Scientist: The residue that stands out at this site is a phenylalanine on a target helix, flanked by arginines. The target is an HPF/RaiA family ribosome-associated protein from an unclassified Polaromonas, and the binder is a nanobody.

Target: MEIIFESREPWLERLRGFAVRRVRQATRPLDWLAPRARVQMSDVPGATDGIDKRCQVELTAEGAGTVVVTSITRDWGSALQSALSRAIRALLRKLQPAPTHIRTRTRAITHQR

Starting nanobody: QLQLVESGGGLVQAGGSLRLSCTASGRTEEMGWFRQGPGKEREFVARINLDDGNTYYADSVKGRFTISRDNAKNTLYLQMNSLKSEDTAVYYCAAFDPWKDDPLKGVTSWGKGTRVTVSS

Predicted complex (target, then binder):
């Protein structure tokens, strides 16, 4: 799996290893899709109440395309976890067939089994 | 509660070497060393990511100190070379929450410390 970590500030580079580990662990169930991830971290200037840790997660997988999710929290760990969890859920929704109501399909199935 | 026990402190002449050890009762994401010299605040020395082995050092010790680990023994090491009188301090093993901006505020567990005295 390819994981790209980008920090807007040099001091955030120390988080690269921890972020890559979190992404790899969270995306392990999706390895069969050969996923790629990009994580970007930055401070948010002028944020209120100390909610100023921005993390953007971009996930790309064959057959699902790309999802991009951003979370802003008080803490880099929670910003990453929130963005990552939401991005994985969004990617999985793209893999599901369009929902169909069973009643609508029952008429089409009566000739089969 | 994570328990951290340091050893290896002692008296050493300037220019000498010393190796500190810290045994942990359990696993954590990041561990490292702080030190407190006489009349000074506790300061960061070094830390290591316990999964991938990435290391970070205070500028004052780069090139002289090496942090390492032995995961099988649950033990953290600090190899201190080219020691100076300024390195005289109580050295503390610490476990960190790596996601905190301030390393000191990110400490979740402290050892009791081991004293290092560097004589001229």
């Amino acid at each position: 799996m390819e994981i790209i970590f980008e920090s807007r500030e040099p001091w955030l580079e120390r988080l690269r290893g921890f972020a890559v580990r979190r992404v790899r662990q969270a995306t392990r169930p999706l390895d069969w899709l050969a996923p790629r991830a990009r994580v970007q971290m930055s401070d948010v200037p002028g944020a209120t109440d100390g909610i100023d840790k921005r993390c953007q997660v971009e996930l790309t997988a064959e057959g699902a395309g790309t999802v991009v999710v951003t979370s802003i929290t008080r803490d880099w760990g929670s910003a990453l976890q929130s963005a990552l969890s939401r991005a994985i859920r969004a990617l999985l929704r793209k893999l599901q067939p369009a929902p169909t109501h069973i009643r609508t399909r029952t008429r089409a199935i009566t000739h089969q089994r | 509660q994570l328990q951290l026990v340091e050893s290896g402190g002692g008296l050493v002449q300037a220019g000498g070497s010393l190796r500190l050890s810290c045994t942990a009762s359990g696993r954590t994401e990041e561990m490292g060393w702080f030190r407190q010299g006489p009349g000074k605040e506790r300061e960061f020395v070094a830390r290591i990511n316990l999964d991938d082995g990435n290391t970070y050092y205070a500028d004052s010790v780069k090139g002289r100190f090496t942090i390492s680990r032995d995961n099988a023994k649950n033990t953290l090491y600090l190899q201190m070379n080219s020691l100076k009188s300024e390195d005289t301090a109580v050295y503390y093993c610490a476990a960190f929450d790596p996601w905190k901006d301030d390393p000191l505020k990110g400490v979740t567990s402290w050892g009791k410390g081991t004293r290092v005295t560097v004589s001229s």

How do they meet?

Colleague: Every structure and outcome here is a computed prediction, unconfirmed by experiment. Numbering is sequential along each chain, with no antibody scheme. The phenylalanine is target F18, touched by binder E30, N49, P98 and W99. Target R14, R21 and R22 lie around it, while binder K100 and D101 reach target D75 and K53 respectively.

Scientist: The first step combines E29D and D51F. Binder E29 forms salt bridges with target R21 and R22, and D51 lies against R21 and pairs with its charge. Do the changes make the binder stick better?

Colleague: Yes, predicted binding improves, and this becomes the incumbent, the design that further changes build on. D29 keeps the R21 bridge, loses R22 and touches target F18, while F51 rests on R21. An aromatic ring can lie along an arginine, which may help, but this step cannot separate the changes.

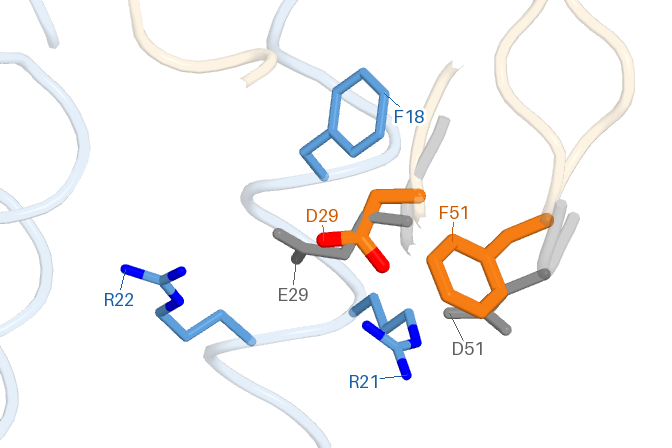
E29D and D51F beside target F18, R21 and R22, with old side chains gray, new ones orange and target residues blue. Here and below, any dashes link polar atoms that lie close in one sampled model; some don't hold up in repeat predictions, and the text doesn't count them.

Scientist: Next are F51L and K100T. Binder F51 rests on target R21, and the backbone of K100 hydrogen-bonds to target R14. Does the pair favor binding or disfavor it?

Colleague: It strongly disfavors predicted binding, so the incumbent stays. No reliable bound arrangement emerges. Losing the ring, the lysine or both could be responsible.

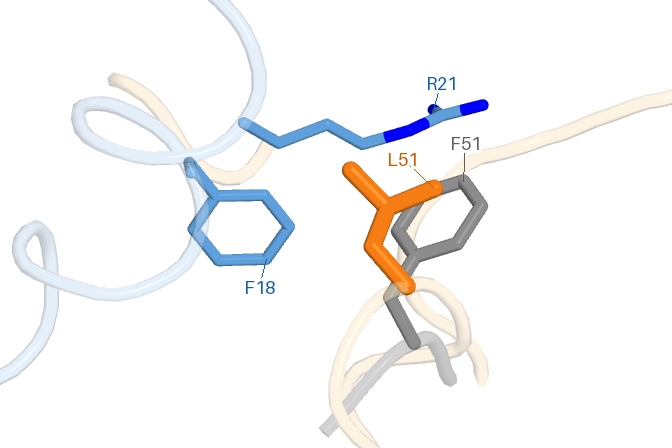
F51L with target F18 and R21.

Scientist: D29E restores the binder's glutamate where D29 touches target F18 and bridges to R21. How would you characterize its effect?

Colleague: Favorable: modelled binding improves, and E29 is carried forward. It touches F18 without the R21 bridge, so the contacts do not explain the gain. The new incumbent differs from the start only by D51F, which shows that this change helps by itself.

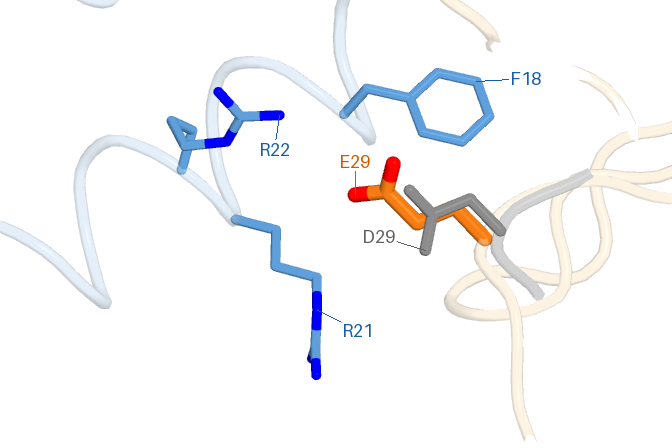
D29E near target F18, R21 and R22.

Scientist: Now take F51D with W99I. Binder F51 touches target F18 and R21, while W99 nestles among target L15, F18, A19, R22, W76, G77 and L80. Is binding up, down or flat?

Colleague: Far down in the prediction, and neither change is kept. The binder has no dependable placement. Isoleucine is probably too small to span both target helices as tryptophan does, but the useful F51 ring disappears too, so the blame cannot be divided.

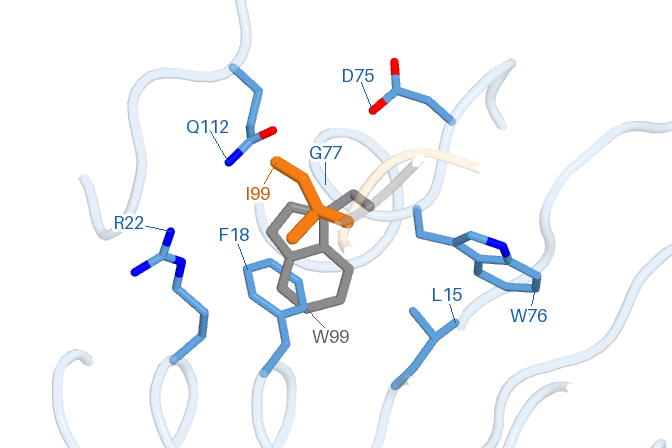
W99I among target L15, F18, R22, W76 and G77.

Scientist: Binder Y56 leans on target R14. Is Y56P an improvement over the incumbent?

Colleague: No, it is a large predicted setback. P56 makes no lasting contact with the target, and a bridge gained between binder E29 and target R21 does not compensate. Proline probably removes support for R14, and it may also distort the binder's backbone.

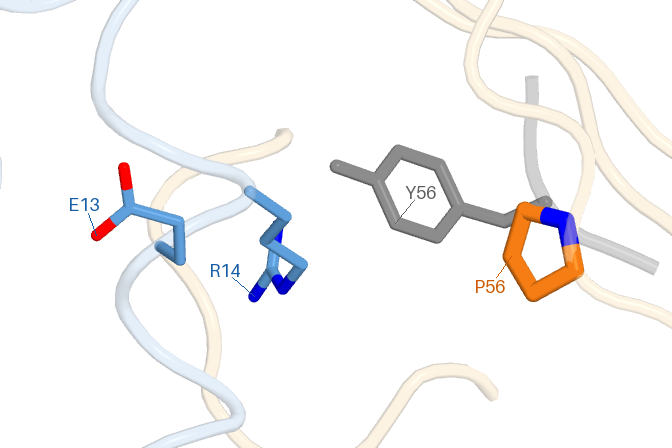
Y56P beside target E13 and R14.

Scientist: With F51L alone, replacing the ring against target F18 and R21, does the binder hold on as well as before?

Colleague: No, it is expected to hold far less well, so F51 stays. Leucine touches the same residues, so the list of partners does not explain the loss. My inference is that a broad, flat ring fits this surface better than either branched leucine or charged aspartate.

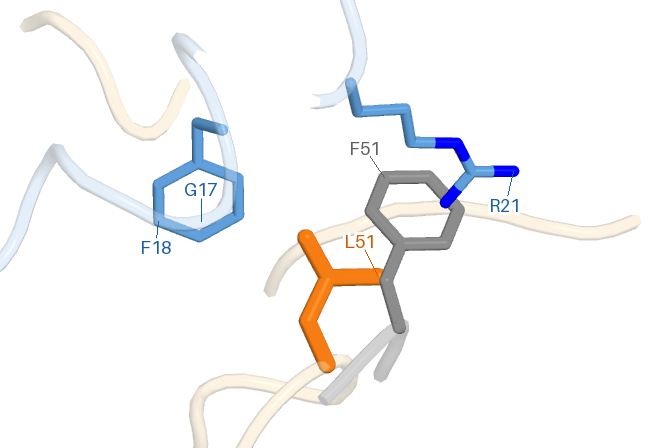
F51L against target G17, F18 and R21.

Scientist: The next step pairs E30V with K100E. Binder E30 bridges to target R14 and touches F18. Binder K100 has its backbone bond to R14 and a salt bridge to target D75. Does this variant stick better?

Colleague: No, computed binding is much worse, and the incumbent stands. The complex cannot be modelled with confidence. Valine cannot pair with R14, and glutamate would bring negative charge toward D75, so either change could hurt.

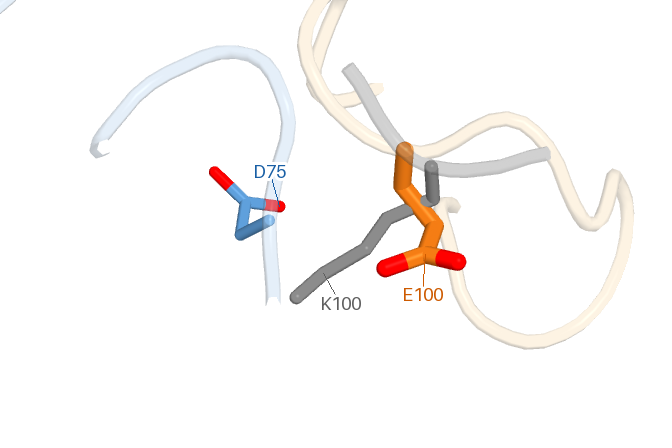
K100E near target D75, with the variant laid onto the earlier design's pose.

Scientist: Binder D52 only grazes target G17. Does D52Y favor binding or disfavor it?

Colleague: The prediction heavily disfavors it, and D52 stays. No trustworthy pose results, and so faint an original contact explains little. Tyrosine may be too bulky beside the helix, or the negative charge may matter near the target's arginines.

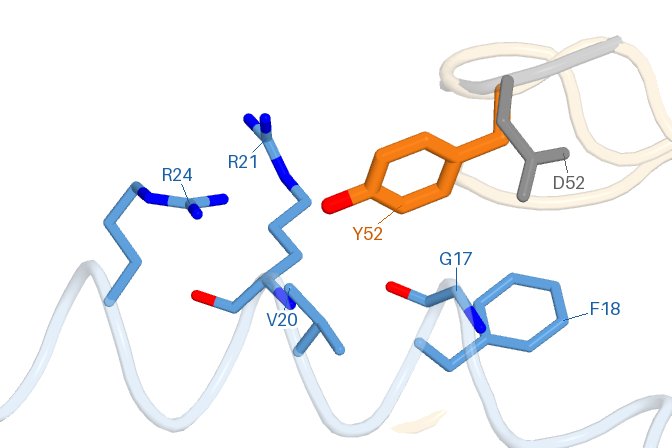
D52Y laid onto the earlier design's pose, near target G17, F18, V20, R21 and R24.

Scientist: Consider E29D with K100V. Binder E29 touches target F18, and K100 engages target R14 and D75. What is the effect?

Colleague: Very unfavorable: predicted binding suffers, and both changes are dropped. The binder's placement becomes uncertain. Aspartate is already the poorer option at position 29, and valine's inability to bridge to D75 may add to that cost.

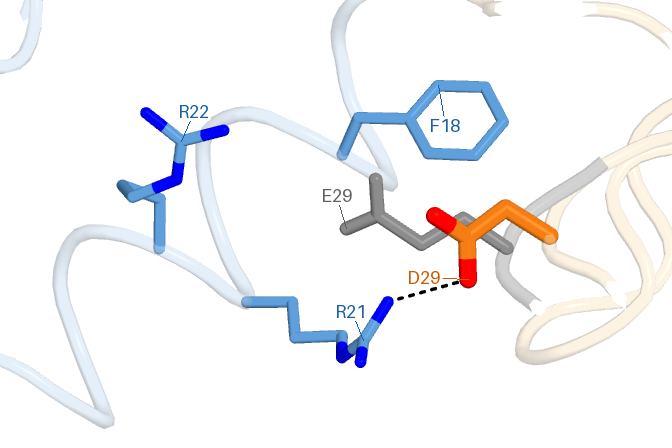
E29D with target F18, R21 and R22.

Scientist: W99H changes only the binder tryptophan lodged between the target helices carrying F18 and W76. Up, down or flat?

Colleague: Sharply down, as modelled, so W99 remains. No convincing complex forms. Histidine is aromatic but smaller and more polar, which suggests this spot needs a large hydrophobic surface. That also fits the variant containing I99.

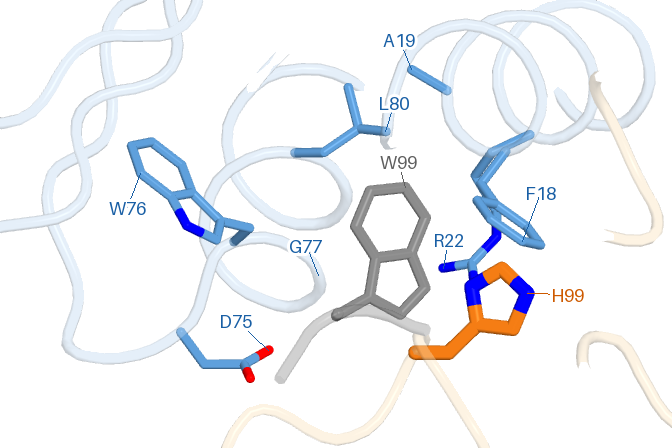
W99H laid onto the earlier design's pose, among target F18, A19, R22, W76 and L80.

Scientist: Binder N49 sits against target F18. Is N49D an improvement over the incumbent?

Colleague: Yes, a predicted improvement, and it becomes the incumbent. D49 keeps the F18 contact and adds a salt bridge to target R21, and binder D52 now bridges to R21 as well. Aspartate is nearly the same shape as asparagine, so it probably adds complementary charge without disturbing the fit.

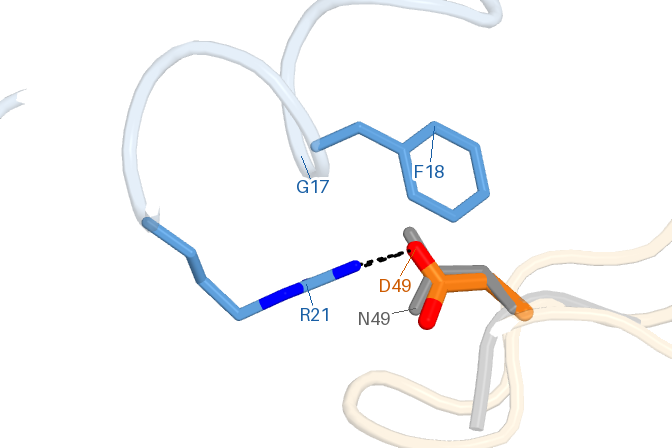
N49D beside target G17, F18 and R21.

Scientist: Binder L50 has no consistent contact with the target. Does L50W hold on as well as before?

Colleague: Yes, about as well by prediction, and the incumbent keeps L50. Tryptophan finds no stable partner on the target either, so its extra bulk presumably lies outside the interface.

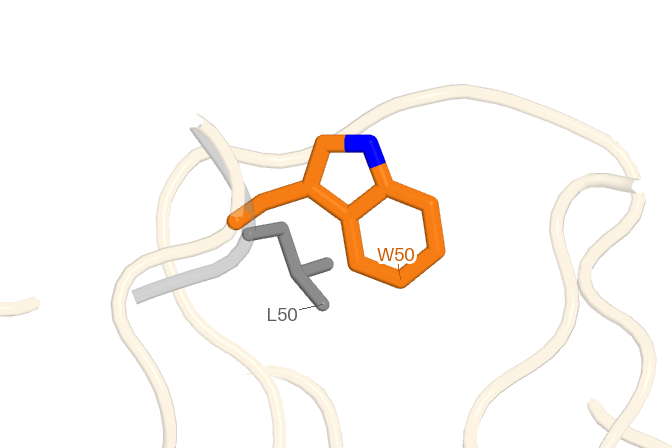
L50W, with no target residue close enough to draw.

Scientist: D52Q replaces a binder aspartate that now pairs with target R21. Does it make the binder stick better?

Colleague: No, it makes predicted binding much worse and is not kept. Q52 touches target G17 instead of bridging to R21. The bridges from binder E30 to target R14 and from binder D49 to R21 also vanish. Together with D52Y, this suggests that a small acid here helps seat the wider interface.

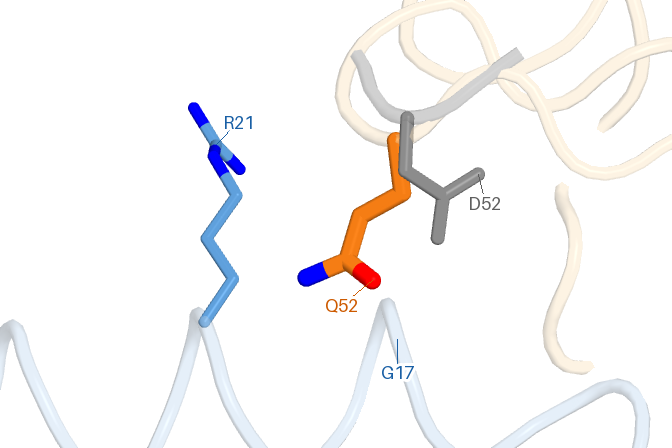
D52Q near target G17 and R21.

Scientist: Binder D49 touches target F18 and bridges to R21. Does D49Y favor binding or disfavor it?

Colleague: It greatly disfavors modelled binding, so D49 stays. The variant has no well-defined position on the target. Since neutral asparagine is accommodated here, tyrosine's bulk is a likely problem on top of the lost charge.

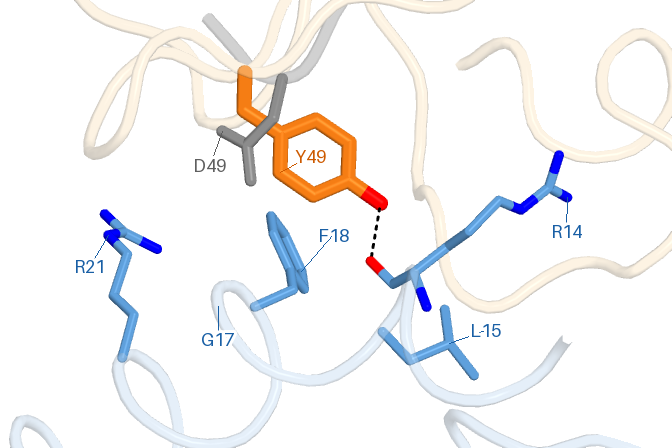
D49Y with target R14, L15, G17, F18 and R21.

Scientist: Now E29V comes with D101F. Binder E29 touches target F18 and bridges to R22. Binder D101 bridges to target K53 and hydrogen-bonds to W76, while lying near the like-charged D43. How would you characterize the effect?

Colleague: Unfavorable: expected binding falls a long way, and the incumbent is unchanged. There is no reliable pose to inspect. Any relief from repulsion by D43 seems outweighed, perhaps by lost polar contacts or added bulk, but neither change is isolated.

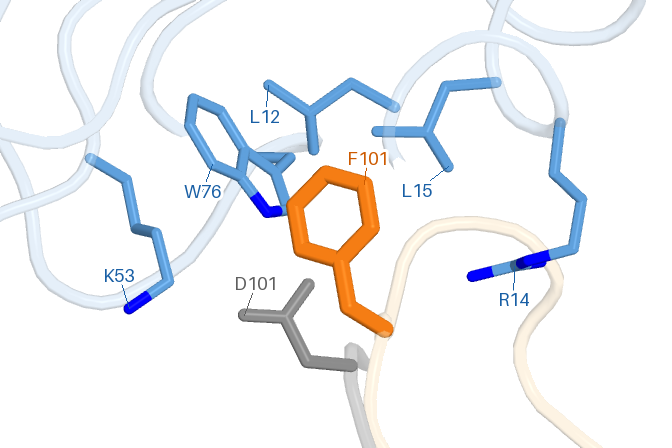
D101F laid onto the earlier design's pose, near target R14, L15, K53 and W76.

Scientist: Binder R47 lies against target R14, positive beside positive. With R47E, is binding up, down or flat?

Colleague: Steeply down in the prediction, so R47 stays. Although glutamate offers the opposite charge, no credible bound pose appears. Arginines can stack despite their charges, and R47 may also shape the binder's own surface. An acid might also repel binder E30, which already pairs with R14.

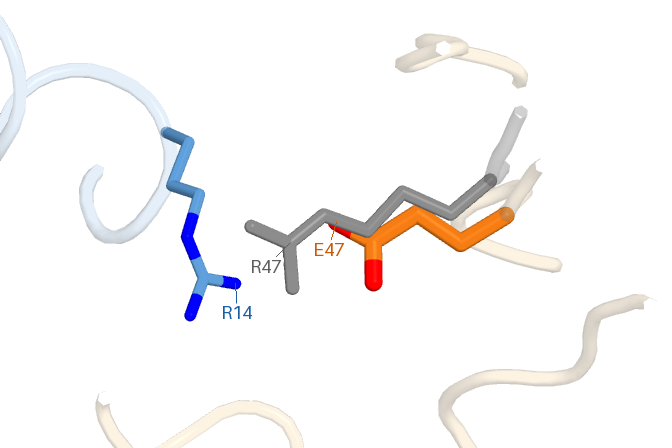
R47E beside target R14.

Scientist: Which design is best overall?

Colleague: The one carrying N49D and D51F. Its predicted binding is far better than that of the start, and its interface is modelled with confidence.

Final nanobody: QLQLVESGGGLVQAGGSLRLSCTASGRTEEMGWFRQGPGKEREFVARIDLFDGNTYYADSVKGRFTISRDNAKNTLYLQMNSLKSEDTAVYYCAAFDPWKDDPLKGVTSWGKGTRVTVSS

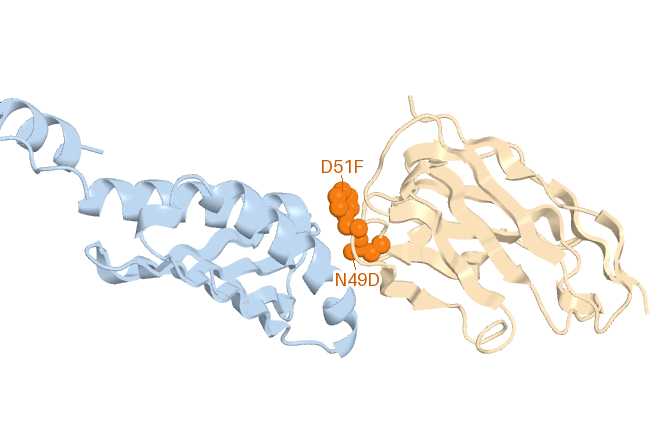
The whole final complex, with the target pale blue, the binder pale orange and the N49D and D51F side chains as orange spheres.

Scientist: So what does this target want from a binder?

Colleague: The predictions favor aromatic packing surrounded by matched charges. On the binder, that means tryptophan at 99 between the target helices, phenylalanine at 51 against target R21, and small acids at 49 and 52 pairing with that same arginine. They favor keeping Y56 and R47 against target R14, and glutamate over aspartate at 29. Binder E30, K100 and D101 pair with target R14, D75 and K53 respectively and look worth keeping, though that evidence comes only from combined changes.

They disfavor smaller side chains at 51 or 99, tyrosine at 49 or 52, neutral glutamine at 52, proline at 56, and reversing the charge at 47 just because it looks repulsive. Extra bulk at 50, which has no steady partner on the target, brings no predicted gain.